Researcher: The target is a bacterial albicidin resistance protein, with this sequence: MFEKYYTPEQRAQLAKRAEALGEERIREVEAEWPRLMEAVRAEMEKGTDPSAPRVQALARRWEALVEEFTGSDPGIEASLRRMYEQETTVHGINTASVRAMGEYIERALVADREEK

The starting design is a 93-residue minibinder: SMADLTEKQRNMLIKRAERIAKEAEESDDKSEDIKKLPKLLEKLVELFKDLDASFEEVMEVAEEAADKAKNNEKLAMPVFFLIMDFEAFVAAN

Folding the sequences together gives this model.
């Protein structure tokens, strides 16, 4: 799957970050994503305005986790987006649900930037 | 093959898969899929230790584990990240 979306150089960067991250941080990230997705999903189901402070806080947490994974590399971010746009499932993860949450998060991040 | 990864990379994968298998055994999720997950992850550990195991063979078992974990996000995310890092390590070597 990675070979379709990531260059060898991008995969080497991801490998280096994984090796550097350490076991404790990896466990924290693994535990944080389910909690974060549950919280985001709950706000979406309630119809909470993305500009609400609690949604903006969730959005900043989401962005930080994504940037930790990608190393803030725009090429890796584009590759990740393409993978989630083109696959129905990525290693068990349903992509439609993740994309819906991501669109909601983006609206919150845009609203946050406009307030500044 | 698994021999292409570094010893450090293999040890990281082994330790993570062993932890996830333990978490799956201790899970309060009594679904049939989650009950099957520990054995799949134990098989994956054995493949990670087998220097002659092909990446295709490893990926087949890993994807089966991901399929069994998919409806329990607490277990699905660790499995997802394990497979993502495995693919990254394969390309790095």
């Amino acid at each position: 799957m990675f070979e379709k979306y990531y260059t060898p150089e991008q995969r080497a960067q991801l490998a280096k970050r994984a090796e550097a991250l350490g076991e404790e941080r990896i466990r924290e990230v693994e535990a944080e994503w389910p909690r974060l997705m549950e919280a985001v999903r709950a706000e979406m189901e309630k119809g909470t305005d993305p500009s609400a402070p609690r949604v903006q806080a969730l959005a900043r947490r989401w962005e930080a986790l994504v940037e930790e994974f990608t190393g803030s590399d725009p090429g890796i971010e584009a590759s990740l987006r393409r993978m989630y746009e083109q696959e129905t499932t990525v290693h068990g993860i349903n992509t439609a649900s993740v994309r819906a949450m991501g669109e909601y998060i983006e609206r919150a991040l845009v609203a946050d930037r406009e307030e500044k | 093959s698994m021999a292409d990864l570094t010893e450090k990379q293999r040890n990281m994968l082994i330790k993570r898969a062993e932890r996830i298998a333990k978490e799956a055994e201790e899970s309060d999720d009594k679904s049939e899929d989650i009950k099957k997950l520990p054995k799949l992850l134990e098989k994956l550990v054995e493949l990670f230790k087998d220097l002659d195991a092909s990446f295709e063979e490893v990926m087949e078992v890993a994807e089966e584990a991901a399929d069994k974990a998919k409806n329990n996000e607490k277990l699905a995310m660790p499995v997802f990240f394990l497979i993502m890092d495995f693919e990254a390590f394969v390309a790095a070597n």

How does it sit?

Modeller: All structures and binding outcomes here are computed, not measured. The binder's fourth helix lies across the target, reaching from W33 and M37 to F2 and the helix bearing A15. The binder's first helix faces the target's charged E19, E23, R27 and E30, while its third meets the target loop around H91.

Researcher: The first candidate is F80K. The binder's F80, in helix 4, rests against target V90, H91 and I93. What happens?

Modeller: By the model, it is more likely to bind, and becomes the running best. K80 keeps contact with target H91 and I93 and hydrogen-bonds to target Y84. The site probably accommodates a flexible chain with a polar tip better than a ring.

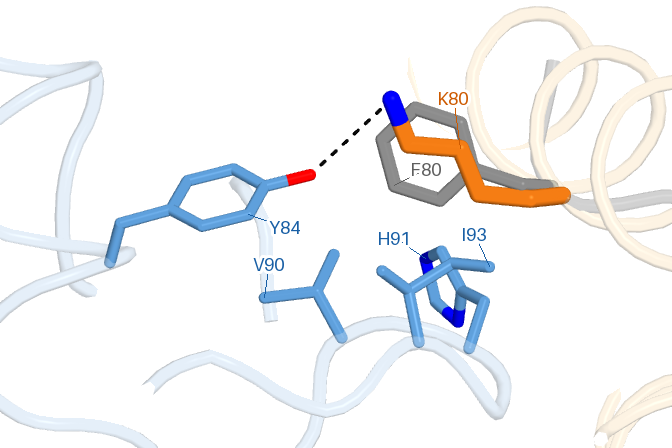
F80K beside target Y84, V90, H91 and I93, with the old side chain gray, the new one orange and the target blue. Each close-up shows one of several predicted models, with close polar atoms joined by dashes; only those that persist from model to model count as bonds in the text.

Researcher: What about F89R, further along helix 4, where the phenylalanine covers target A15, A18 and E19?

Modeller: Predicted binding becomes far less likely, so F89 stays. The arginine only grazes those residues. Binder K8 gains a salt bridge to target E19, but binder Q9 and M12 lose hold of it. The two target alanines seem to need a nonpolar cover.

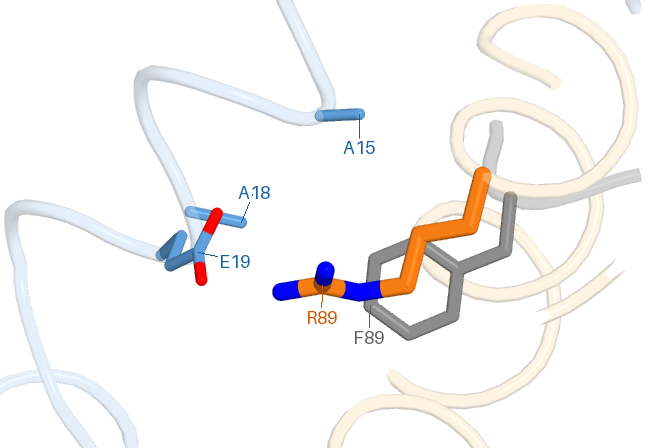
F89R with target A15, A18 and E19.

Researcher: Take R19L/E63K/P78Q. Binder R19 lies against target R27 and salt-bridges to E30, binder E63 hydrogen-bonds to target H91, and binder P78 touches target E30.

Modeller: That candidate is much less likely to bind, by the model, and is dropped. It has no reliable placement on the target. Losing the salt bridge could matter, but the substitutions cannot be judged separately.

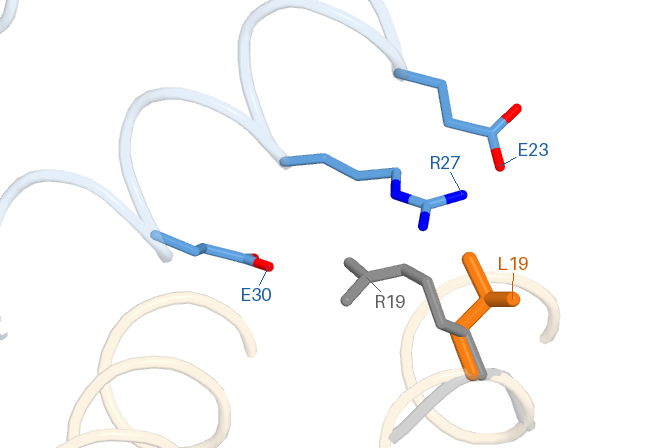
R19L, laid onto the earlier design's pose, with target E23, R27 and E30.

Researcher: And K70L/A76I/F81Y? Binder K70 touches target G92, A76 just brushes target I93, and F81 sits on target V29, E30 and W33.

Modeller: The model makes this one far less likely to bind, and it is set aside. No dependable pose emerges. A tyrosine hydroxyl might sit badly against target V29 and W33, though any of the three could be responsible.

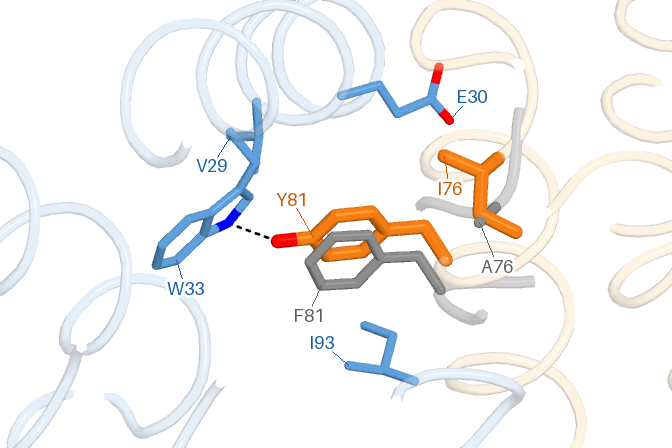
F81Y and A76I with target V29, E30, W33 and I93.

Researcher: Consider K80R/A88I/F89Q, all in helix 4. K80 contacts target Y84, H91 and I93, A88 sits on target L14 and A15, and F89 covers target A15, A18 and E19.

Modeller: The computed chance of binding falls sharply, so none is kept. R80 lacks the bond to target Y84, I88 additionally reaches target F2 and F69, and Q89 finds no stable partner. Given F89R, losing the ring is a plausible cause, although it is not isolated here.

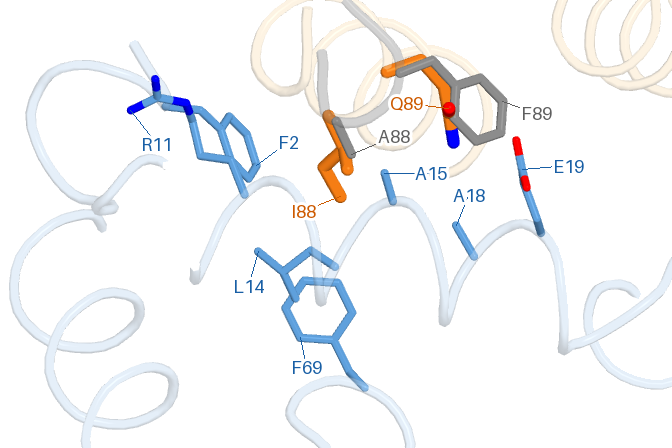
A88I and F89Q with target F2, L14, A15, A18, E19 and F69.

Researcher: What does E87K do alone? This helix 4 glutamate lies on target F2 and hydrogen-bonds to H91 and the backbone of M1 and F2.

Modeller: It leaves the design far less likely to bind, by the model, with no trustworthy pose. E87 stays. A carboxylate can accept hydrogen bonds from backbone amides and histidine, whereas lysine's charged tip only donates, which probably explains the loss.

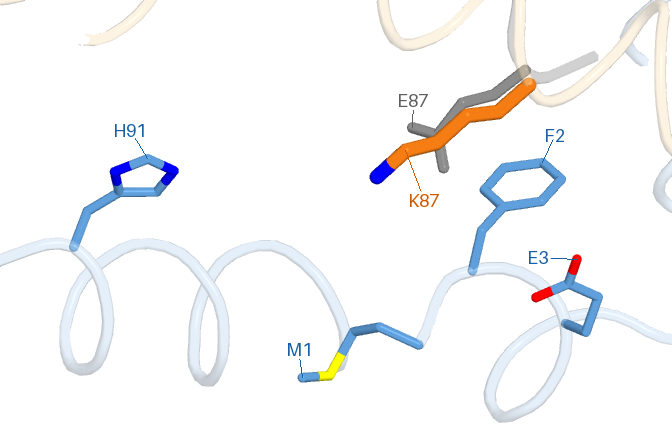
E87K with target M1, F2, E3 and H91.

Researcher: How about E73R/A76V/A88F? The binder's loop residue E73 touches target M37 and salt-bridges to R41, A76 skims target I93, and A88 meets target L14 and A15.

Modeller: Binding is predicted to be much less likely, and the running best holds. The model cannot place this candidate with confidence. R73 might repel target R41, or F88 might crowd a snug site.

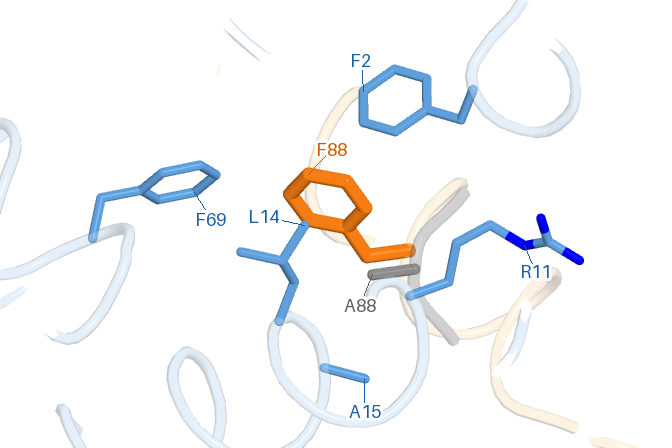
A88F with target F2, R11, L14, A15 and F69.

Researcher: Next is M77W/F81M/M84Q, along helix 4. M77 contacts target W33, P34, M37 and I93, F81 contacts target V29, E30 and W33, and M84 contacts target F2 and F69.

Modeller: This candidate is more likely to bind, by the model, and all three carry forward. W77 and Q84 keep their predecessors' partners, while M81 retains target V29 and E30 but leaves W33. Perhaps the broad tryptophan covers the nonpolar patch better while methionine makes room, but the credit belongs to the set.

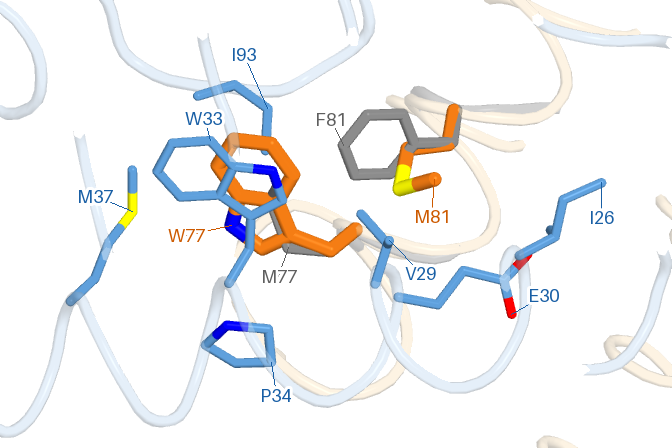
M77W and F81M with target V29, E30, W33, P34, M37 and I93.

Researcher: Then E73S/I83Y/Q84T? Binder E73 pairs with target R41, I83 leans on target H91, and Q84 reaches target F2 and F69.

Modeller: The predicted likelihood of binding drops steeply, and the set is discarded. Without a convincing pose, the cause is uncertain. Tyrosine may be too bulky beside target H91, or threonine too short to reach the target's rings.

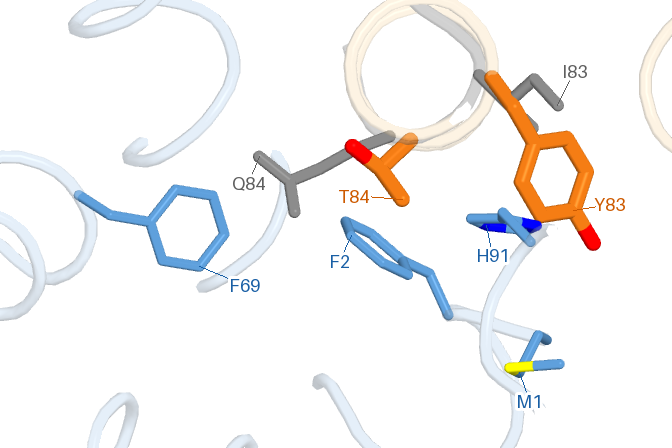
Q84T and I83Y, laid onto the earlier design's pose, with target M1, F2, F69 and H91.

Researcher: What if only I83S is made, changing that helix 4 contact with target H91?

Modeller: The design is far less likely to bind, by the model, so I83 remains. No pose is well supported. Small, polar serine presumably removes the nonpolar support for the histidine ring, and may also weaken the helix.

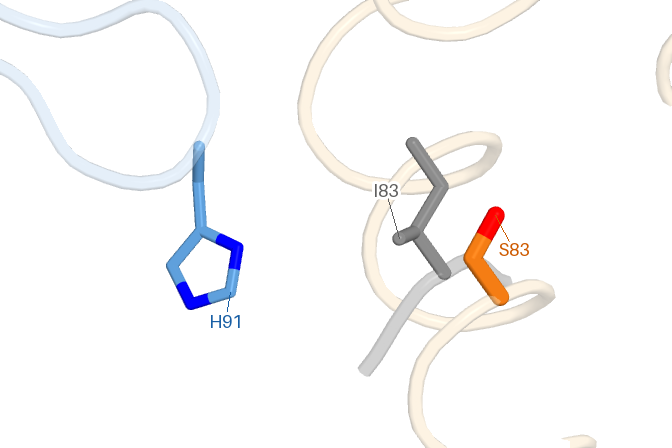
I83S beside target H91.

Researcher: Try M12F/E73Q/F89H. Binder M12, in helix 1, touches target E19, E73 pairs with target R41, and F89 lies over target A15, A18 and E19.

Modeller: The model rates it much less likely to bind and finds no secure placement, so it is not kept. Another more polar replacement for F89 fits the earlier pattern, but the other substitutions may contribute.

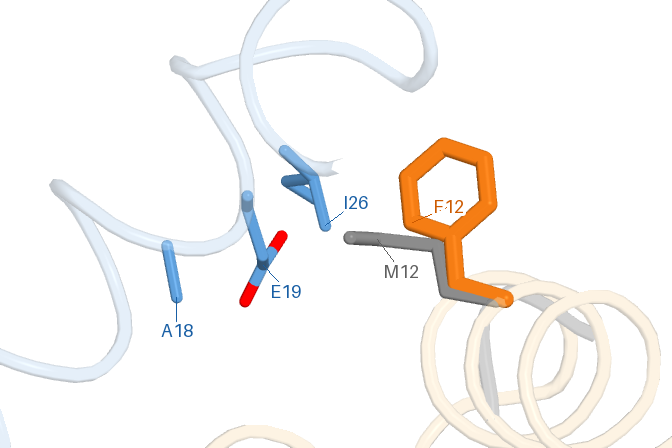
M12F, laid onto the earlier design's pose, with target A18, E19 and I26.

Researcher: What of E63R? That helix 3 glutamate touches and hydrogen-bonds to target H91.

Modeller: It is about as likely to bind as the running best, by the model, and E63 is retained. R63 makes no lasting target contact, which suggests that this hydrogen bond contributes little.

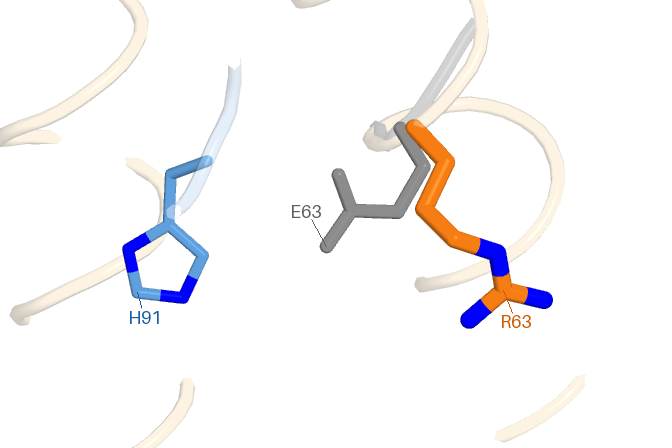
E63R beside target H91.

Researcher: And K36E/A76I/V90P? Binder K36, in helix 2, and V90, in helix 4, have no regular target contacts, while A76 hardly reaches target I93.

Modeller: Binding becomes more likely in the prediction, making this the running best. I76 settles against target G92 and I93, while E36 and P90 stay out of contact. Binder A91 gains target A12, but the K80 bond to target Y84 and the R16 salt bridge to target E30 disappear, and binder E73 now sits near the like-charged target E38. The added nonpolar packing may help, though A76I is not isolated and also appeared in an earlier, discarded set.

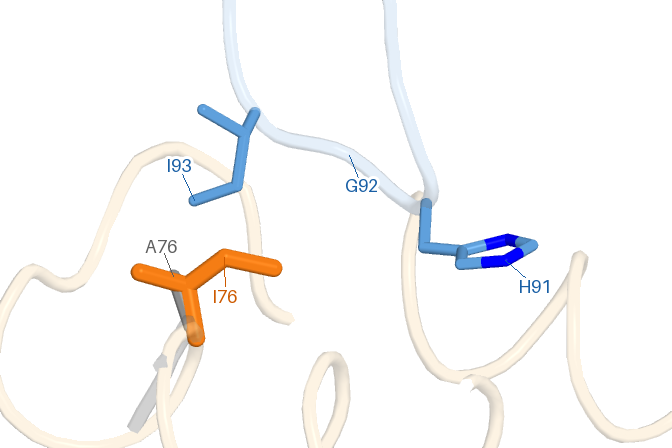
A76I with target H91, G92 and I93.

Researcher: Back at binder E87, which touches target M1 and F2 and hydrogen-bonds to their backbone and H91, what does E87A do?

Modeller: By the model, it is less likely to bind, so glutamate stays. Alanine still touches target F2 but forms none of those bonds, and binder A88 loses target L14. Together with E87K, this suggests that the hydrogen bonds matter and that reversing the charge costs more than removing it.

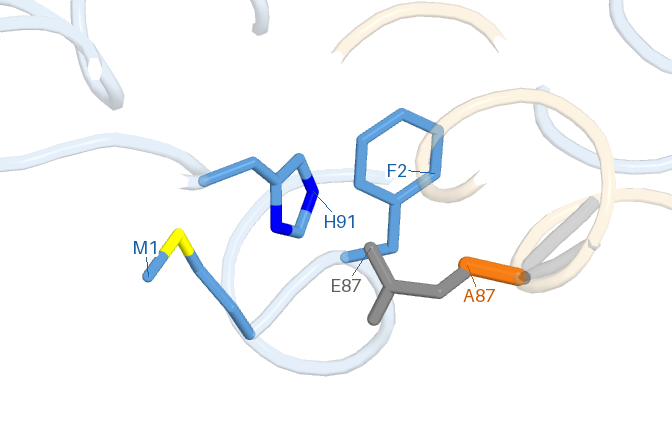
E87A with target M1, F2 and H91.

Researcher: Consider I76A/I83V/E87Y. Binder I76 contacts target G92 and I93, I83 contacts target H91, and E87 links target M1, F2 and H91.

Modeller: This is far less likely to bind, by the model, and goes no further. The binder shifts: A76 meets target H91, V83 loses steady contact, and Y87 lies on target E3 and R11. Disturbing two positions that are each sensitive alone probably loosens the pose.

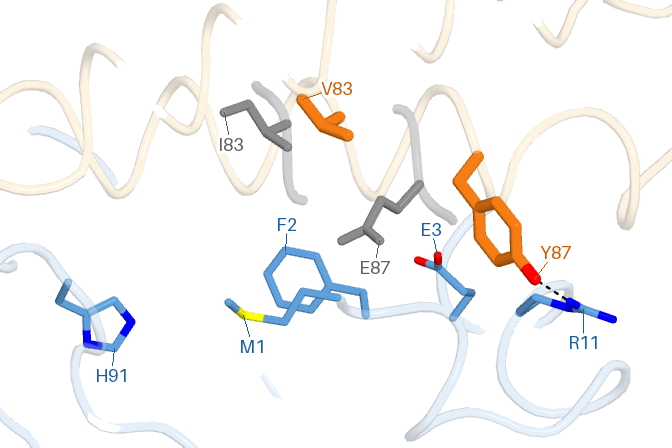
E87Y and I83V with target M1, F2, E3, R11 and H91.

Researcher: What about K80Q, now that the lysine touches just target H91 and I93?

Modeller: The predicted chance of binding is essentially unchanged, and K80 stays. Glutamine touches the same residues, so a fairly long polar side chain seems sufficient, with no need for positive charge.

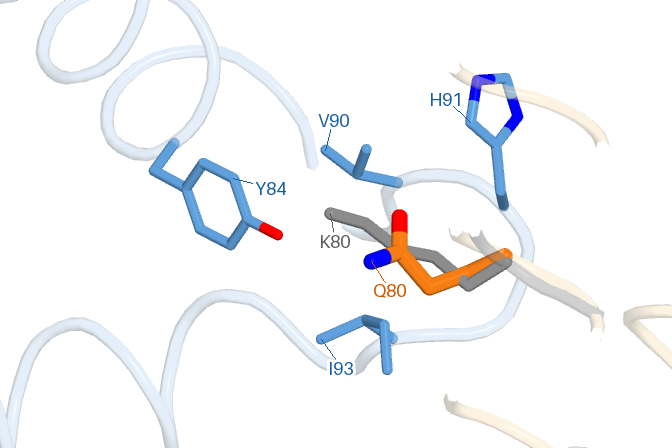
K80Q with target Y84, V90, H91 and I93.

Researcher: And E73I, in the binder loop where the glutamate sits near target E38?

Modeller: The model finds it less likely to bind, so E73 is kept. I73 lies against target P34 and E38, the like-charge pairing is gone, and binder R16 regains its salt bridge to target E30. These contacts do not explain the decline.

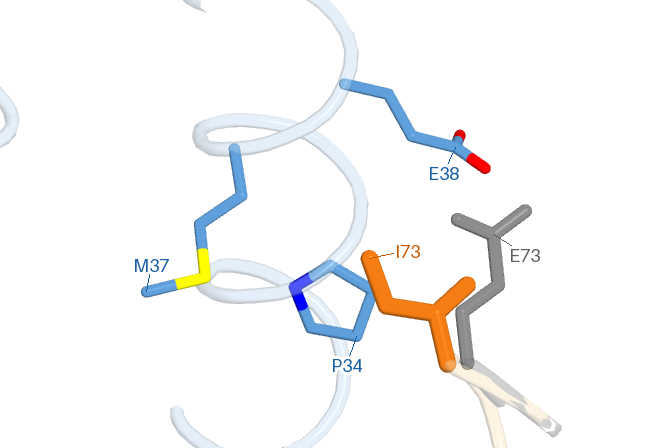
E73I with target P34, M37 and E38.

Researcher: How does M12F/E63W/E87K fare? Binder M12 touches target E19, E63 bonds to target H91, and E87 bonds to H91 and the target's M1 and F2 backbone.

Modeller: It is predicted to be far less likely to bind and is left behind. In a shifted pose, F12 spreads from target A18 to I26, W63 has no consistent partner, and K87 salt-bridges to target E3. E87K was very costly alone and could account for this despite the new contacts.

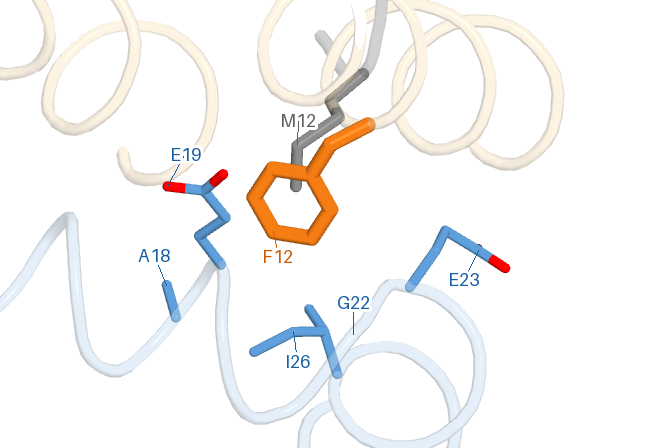
M12F with target A18, E19, G22, E23 and I26.

Researcher: What about K70F, where the helix 3 lysine rests on target G92?

Modeller: Binding is less likely, by the model, and K70 remains. The ring touches target G92 and N94, while binder E63 and A66 lose their interactions with target H91. The lost E63 bond seems insufficient as a cause, given E63R, so the ring may be disturbing how helix 3 meets the loop.

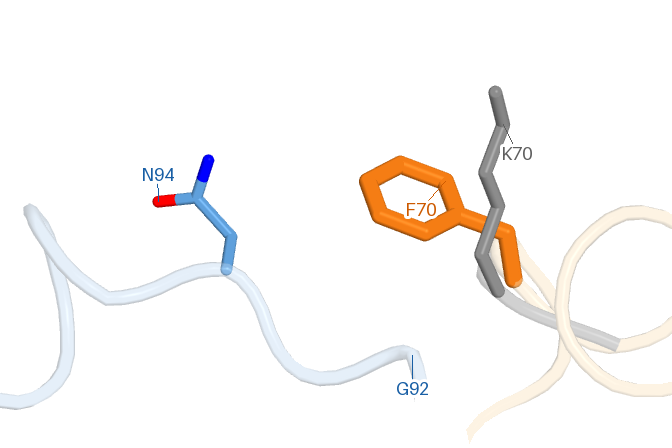
K70F with target G92 and N94.

Researcher: Which design comes out best overall?

Modeller: The one carrying K36E/A76I/M77W/F80K/F81M/M84Q/V90P. It has a confidently modelled interface and is predicted to be far more likely to bind than the start.

Its sequence is: SMADLTEKQRNMLIKRAERIAKEAEESDDKSEDIKELPKLLEKLVELFKDLDASFEEVMEVAEEAADKAKNNEKLIWPVKMLIQDFEAFPAAN

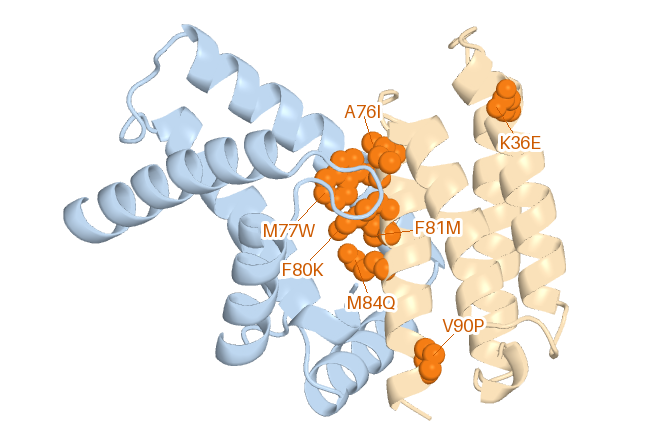
The whole final complex, with the target pale blue, the binder pale orange and side chains that differ from the start as orange spheres.

Researcher: What does this target want from a binder?

Modeller: The predictions favor an interface carried by helix 4. The clearest preferences are glutamate at binder position 87 to hydrogen-bond with target H91 and the M1 and F2 backbone, nonpolar isoleucine at 83 against H91, and phenylalanine at 89 over target A15 and beside E19. At binder position 80, lysine or glutamine serves alongside target H91 and I93.

They also favor nonpolar I76, W77 and M81 on the binder, covering target I93, W33, M37 and V29, with binder Q84 against target F2 and F69, though that evidence comes only from combinations. Binder position 63 appears more forgiving.

The predictions argue against lysine or alanine at binder position 87, serine at 83, arginine at 89, isoleucine at 73 and phenylalanine at 70. A new salt bridge or extra packing is not enough by itself, since several candidates gain these yet are modelled as less likely to bind.